A lone tyrosine stood among the mostly polar and charged helical residues of the site on the target, a hemerythrin-like domain-containing protein from unclassified Thermoplasmatales. The binder was a nanobody (VHH). No variant was made or assayed; all structures and binding effects were computed.

Target sequence: MEEPISAEHSELMTLLYTAEQESHDNSGVIKEVASVFSGHADREEETLVPVLGFMKEWFSGSKQVDVSFLKAKANEFRLEVGTMINEHAQILKLFDEMSTGGEKDACLLSNLRKFMKRHSVIEEYYFYPMATYACKIIDGL

Starting nanobody: EVQLVESGGGLVQAGGSLRLSCVASGIILSKSPIAWYRQPPGNERDWVATINRRWKGYADSVKGRFTVSRDNAKNTLYLQMNSLEPEDTATYYCWDRNSEIWGQGTLVTVSS

Predicted complex (target, then binder):
């Protein structure tokens, strides 16, 4: 679970940097998307990923957990999840501001928007609720 | 003022390796996206790689051969270039994406 989230972050960042370099008309807006998304991804790596990683350790039979660390990460996740949801909305709105005509990499930008939307939906519908539940388990430690 | 100073360029035989450095002042590299670009003789600058905290991107022409990294304690960006080819001959620049400041460049010549 942890690895797939980080892999998507890396792939999306690579695609955003590539699109920024290659875009004729949208480089400035793509730069802003990359800026918002990199901060969003960092926030998830620092909060969401450790909280979800606890569930992997708990069900694998390993009982070597740092309770103090996990409780801190659970608190941070609860404080940040609203911001992370707002960042998803902000990114998609920025895609709506991009020019649609004359752009030679319009297919790349359309695919990138779809990938970003799917990433956001999966997180809001599955990963954030799962992490919220994991936070309740961590609280009881 | 933001200032970027590249070093580590030189003459190397094809198949060889070089490590470029970019020392920054006036910015904290761990908080700013920094890129490597290169300008082949008689050509325009081409994007090579970008690093932002832990996220990295590479141009297709260098994937698998070049690695960008950062030493936050030294406020220094690195470009490790392996399996160099004559087509990699260029002046290499670092570029701070937030301030849009360029370094002065360091020349890499790859002989066949």
């Amino acid at each position: 679970m942890e690895e797939p989230i980080s892999a998507e972050h890396s792939e999306l960042m690579t695609l955003l940097y590539t699109a920024e370099q290659e875009s004729h008309d949208n480089s400035g807006v793509i730069k802003e998307v990359a800026s918002v998304f990199s901060g969003h991804a960092d926030r998830e790596e620092e909060t969401l990923v450790p909280v979800l990683g606890f569930m992997k350790e708990w069900f694998s039979g390993s009982k070597q957990v740092d309770v103090s660390f996990l409780k801190a990460k659970a608190n941070e996740f609860r404080l940040e999840v609203g911001t992370m949801i707002n960042e998803h909305a902000q990114i998609l709105k920025l895609f709506d501001e991009m020019s649609t005509g004359g752009e030679k990499d319009a297919c790349l930008l359309s695919n990138l928007r779809k990938f970003m939307k799917r990433h956001s939906v999966i997180e809001e519908y599955y990963f954030y609720p799962m992490a919220t539940y994991a936070c309740k388990i961590i609280d009881g430690l | 003022e933001v200032q970027l100073v590249e070093s580590g360029g030189g003459l190397v035989q094809a198949g060889g390796s070089l490590r470029l450095s970019c020392v920054a002042s006036g910015i904290i590299l761990s908080k700013s996206p920094i890129a490597w670009y290169r300008q082949p003789p008689g050509n325009e600058r081409d994007w090579v790689a970008t690093i932002n905290r832990r996220w990295k991107g590479y141009a297709d022409s260098v994937k698998g051969r070049f690695t960008v990294s950062r030493d936050n304690a030294k406020n220094t960006l690195y470009l490790q270039m392996n399996s160099l080819e004559p087509e990699d001959t260029a002046t290499y620049y670092c570029w701070d994406r937030n301030s849009e400041i360029w370094g002065q460049g360091t020349l890499v010549t790859v002989s066949s």

Residues were numbered sequentially along each chain, not by an antibody scheme.

Carrying N52D in CDR2, the binder was predicted to bind better than the starting design, which could not be reliably placed on the target. Asp52 hydrogen-bonded to target Tyr17 and Ser38, suggesting that a carboxylate accepting bonds from these hydroxyls anchored the loop. The substitution was kept.

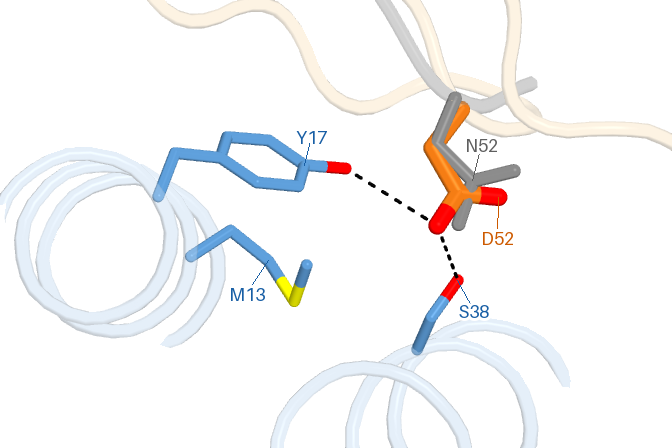
N52D is shown with the old side chain in gray, the new one in orange, and target Met13, Tyr17 and Ser38 in blue. These views use one predicted model apiece and draw its polar contacts as dashes; the description keeps to bonds found in a majority of the models.

Introduced into this mutant, G57V in CDR2 greatly improved the predicted affinity and was also kept. Glycine had only grazed target Thr14 and Tyr17, whereas valine packed against both, probably filling a gap. Tyr17 also gained packing from binder Asp52 and Arg97 while losing that from Trp47.

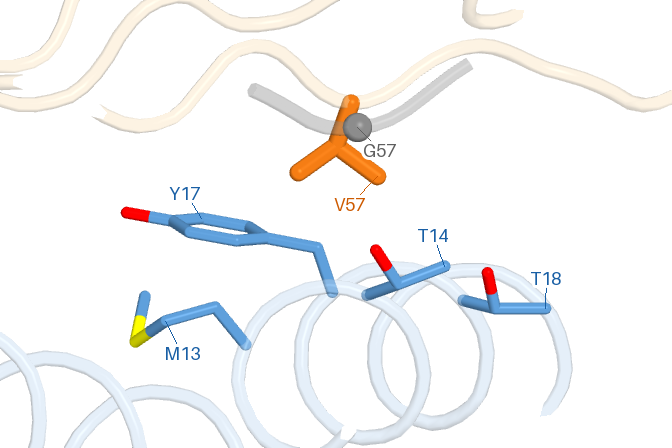
G57V is shown with target Met13, Thr14, Tyr17 and Thr18.

Versus the best design so far, the CDR3 mutant R97D was modelled as a roughly equal binder and was not adopted. Arg97 had formed a salt bridge with target Glu20, lain against Tyr17 and Lys31, and hydrogen-bonded to the Lys31 backbone. Aspartate sat near the like-charged Glu20 but paired with Lys31, which may have compensated.

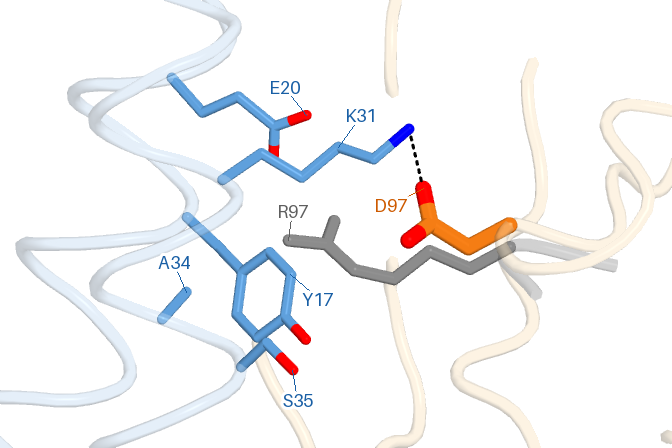
R97D is shown with target Tyr17, Glu20, Lys31, Ala34 and Ser35.

For D52G, the prediction was much weaker binding. Glycine had no side chain to bond with target Tyr17 and Ser38, and the binder's placement became uncertain again, consistent with an anchoring role for Asp52.

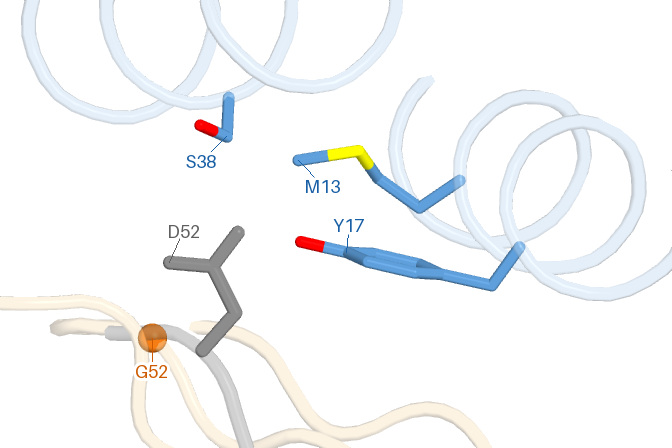
D52G is shown with target Met13, Tyr17 and Ser38.

With W55T in CDR2, the binder was impaired in predicted binding. Tryptophan had covered target His9, Ser10, Met13, Ser38, Ala41 and Asp42. Threonine offered a hydrogen bond to Ser10 and contact with Thr14, apparently too little to replace the broad indole ring.

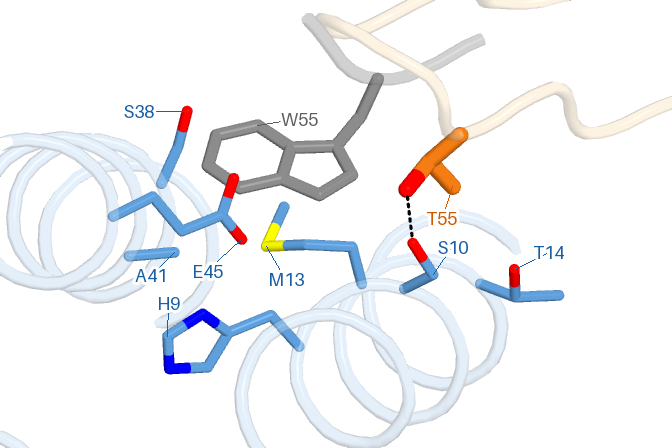
W55T is shown with target His9, Ser10, Met13, Thr14, Ser38, Ala41 and Glu45.

Introducing V57L severely compromised the computed affinity. Leucine still met target Tyr17 but exchanged Thr14 for Ser10 and Met13, and binder Arg53 lost its salt bridge to target Asp42. The longer side chain probably overfilled the space that suited valine, shifting its neighbours.

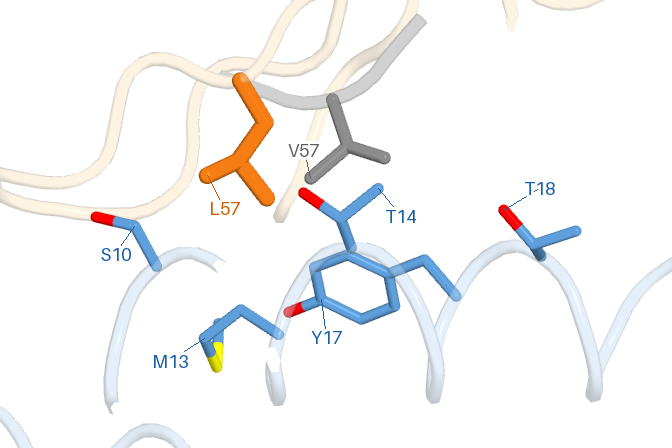
V57L is shown with target Ser10, Met13, Thr14, Tyr17 and Thr18.

Against the best design so far, still N52D+G57V, R97K was expected to be the weaker binder. Lysine preserved the interactions with target Glu20 and Lys31 but no longer rested on Tyr17. Aspartate had lost that contact without evident cost, so this alone did not explain the decline.

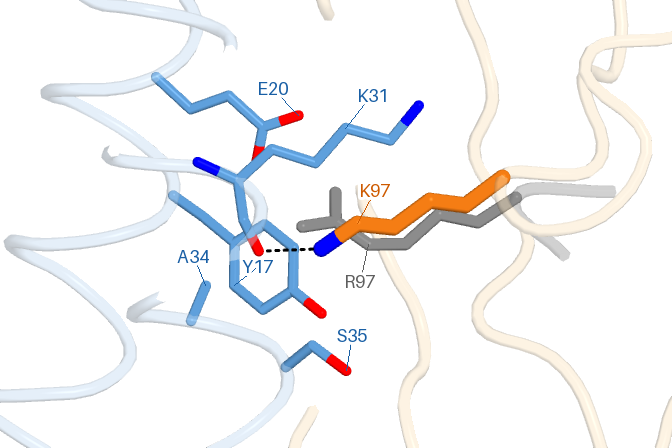
R97K is shown with target Tyr17, Glu20, Lys31, Ala34 and Ser35.

The CDR2 mutant R53T bound the target less well in the model. Arginine had hydrogen-bonded to target Ser38 and formed a salt bridge with Asp42, packing against both. Threonine scarcely reached either, so it was presumably too short.

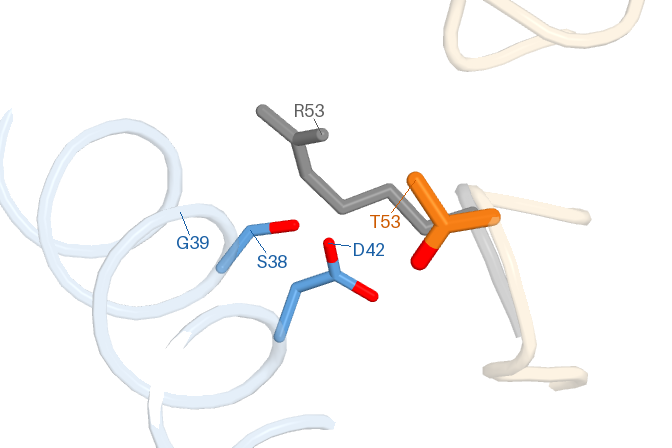
R53T is shown with target Ser38, Gly39 and Asp42.

Carrying P33N in CDR1, the binder was predicted to bind more weakly. Proline had only brushed target Tyr17, whereas asparagine hydrogen-bonded to it. The new bond may not have repaid the loss of proline's compact shape and backbone rigidity.

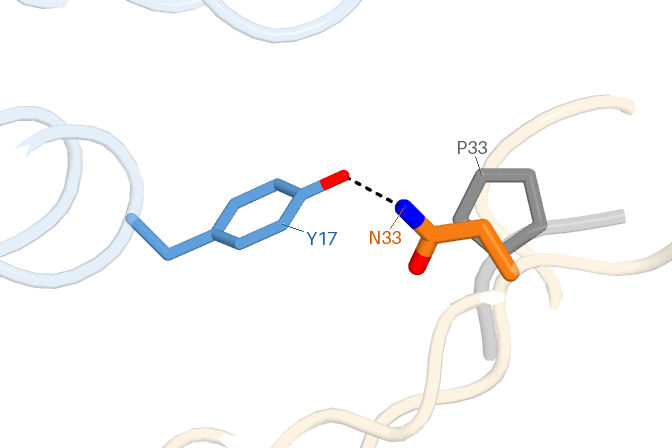
P33N is shown with target Tyr17.

Placed at the same position, P33L gave a greatly reduced predicted affinity. Leucine pressed against target Tyr17, but binder Arg97 lost its packing there, as did binder Trp55 on target Ser38. Added bulk beside the tyrosine seemed to disturb the surrounding fit.

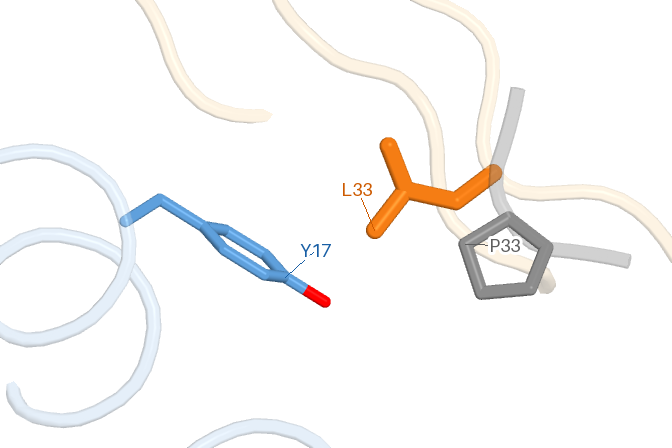
P33L is shown with target Tyr17.

Compared with the best design so far, R97W was modelled as a far weaker binder. Tryptophan lay against target Tyr17, Glu20, Lys31 and Ala34 but could form no salt bridge, and the one between binder Arg53 and target Asp42 also disappeared. A large neutral ring probably suited this charged patch poorly.

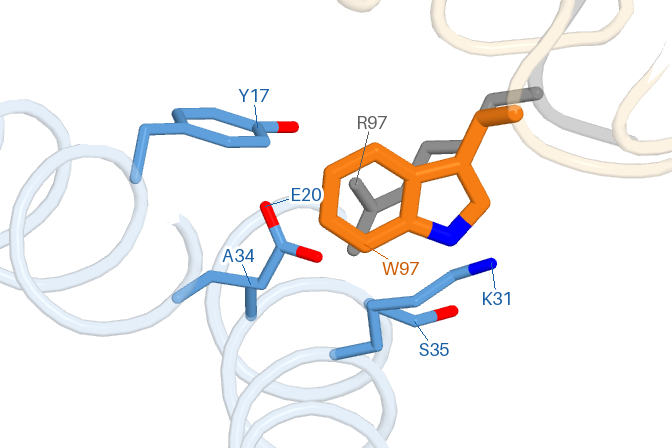
R97W is shown with target Tyr17, Glu20, Lys31, Ala34 and Ser35.

For R53K, predicted binding was about the same, and arginine was retained. Lysine kept the hydrogen bond to target Ser38 and the packing against Asp42, though not the salt bridge. Together with R53T, this suggested that a long, positively charged hydrogen-bond donor sufficed.

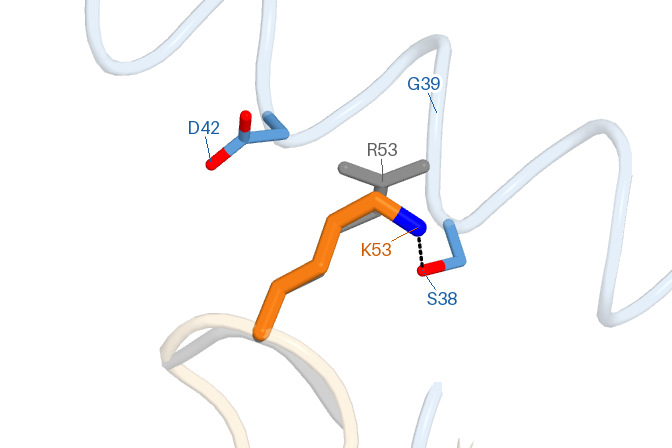
R53K is shown with target Ser38, Gly39 and Asp42.

With P33Y, the binder was strongly impaired in computed binding. Like leucine, the new ring packed against target Tyr17 while binder Arg97 lost that contact. Arg97 also approached the like-charged target Lys31, and binder Arg53 lost its salt bridge, again pointing to crowding.

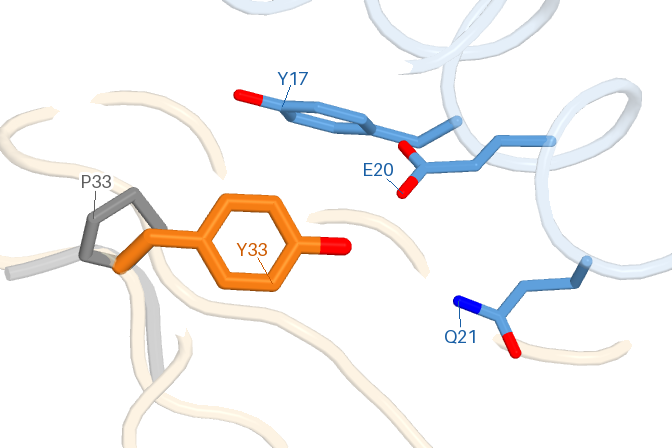
P33Y is shown with target Tyr17, Glu20 and Gln21.

Introduced into the binder, D52F sharply lowered the expected affinity, and no dependable binding mode emerged. Phenylalanine, like glycine, could not reproduce aspartate's hydrogen bonds to target Tyr17 and Ser38, and hydrophobic bulk was apparently no substitute.

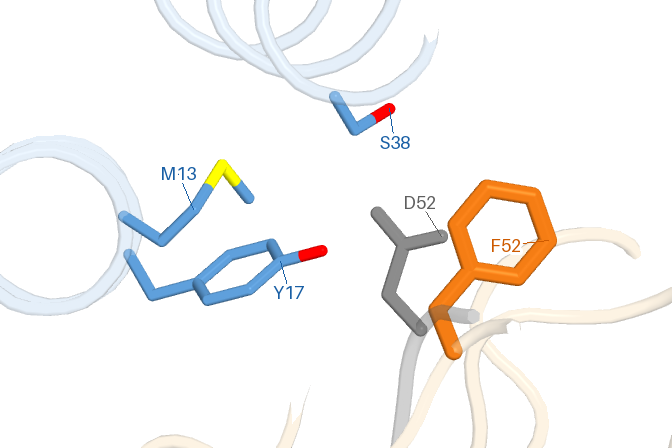
D52F is shown with target Met13, Tyr17 and Ser38.

Versus the best design so far, the CDR2 mutant K56I was predicted to be the stronger binder, and the substitution was carried forward. Neither lysine nor isoleucine touched the target consistently, so the contacts did not explain the gain. An effect on loop shape was one possibility.

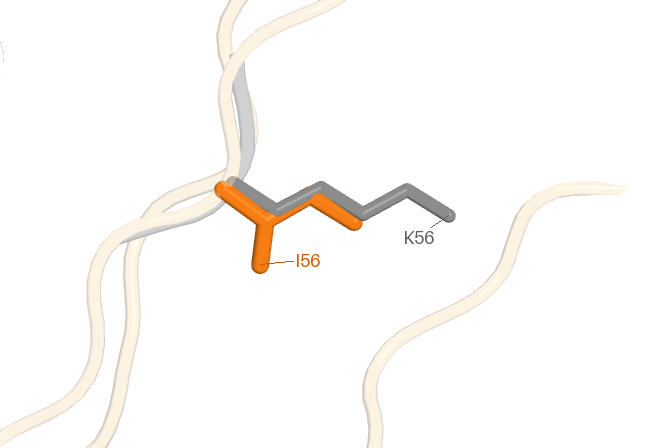
K56I is shown with no target residue near enough to draw.

On this new background, the CDR2 mutant R54Y bound far more weakly in the model. Arginine had formed salt bridges with target Asp42 and Glu46 and rested against Glu45. Tyrosine contacted Asp42 and Glu45 and hydrogen-bonded to Glu46, but lacked the positive charge that probably suited this acidic cluster. Binder Arg53 gained a salt bridge to Glu46 while losing its hydrogen bond to target Ser38.

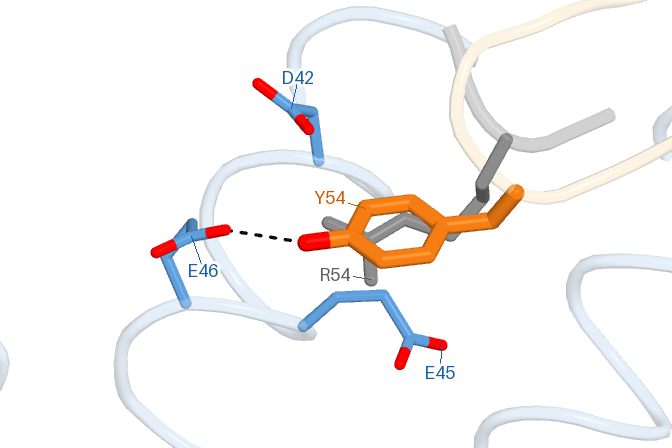
R54Y is shown with target Asp42, Glu45 and Glu46.

Carrying R54L, the binder was predicted to bind less well than the best design so far. Leucine maintained contact with target Glu45 but gave up the salt bridges, again implicating charge. The penalty was smaller than with tyrosine, perhaps because binder Arg53 kept its contacts.

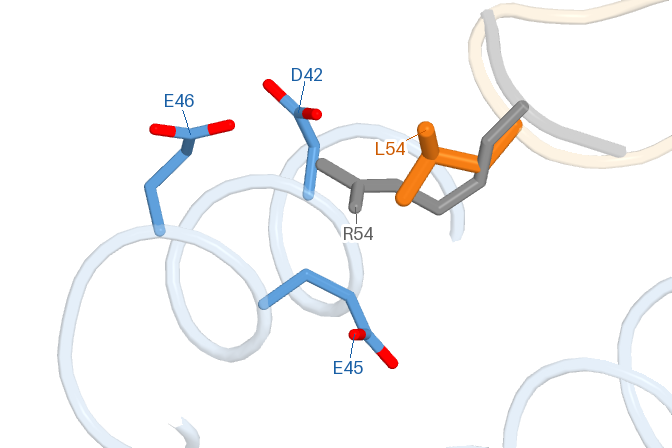
R54L is shown with target Asp42, Glu45 and Glu46.

The best design overall was N52D+G57V+K56I, which had a confidently modelled interface and was predicted to bind far better than the starting nanobody.

Final sequence: EVQLVESGGGLVQAGGSLRLSCVASGIILSKSPIAWYRQPPGNERDWVATIDRRWIVYADSVKGRFTVSRDNAKNTLYLQMNSLEPEDTATYYCWDRNSEIWGQGTLVTVSS

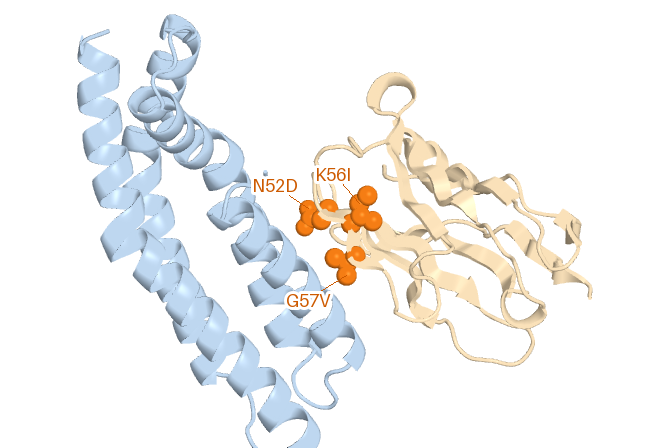
The final complex is shown with the target in pale blue, the binder in pale orange, and the side chains changed by N52D+G57V+K56I as orange spheres.

The predictions favored an interface carried mainly by CDR2. Binder position 52 called for aspartate, bonding to target Tyr17 and Ser38, and position 57 for a compact valine against Thr14 and Tyr17. A broad tryptophan at binder position 55 covered the target surface around Met13 and Ala41. Long, basic side chains were preferred at position 53 (arginine or lysine, reaching target Ser38 and Asp42) and position 54 (arginine, pairing with target Asp42 and Glu46). Isoleucine was favored over lysine at position 56 despite making no lasting contact.

Outside CDR2, the models favored keeping binder Pro33 and placing arginine or aspartate, though not lysine, at position 97 near target Glu20 and Lys31. They disfavored extra bulk at binder positions 33, 57 and 97, shortening at 53 and 55, and loss of the charge at 52 or 54.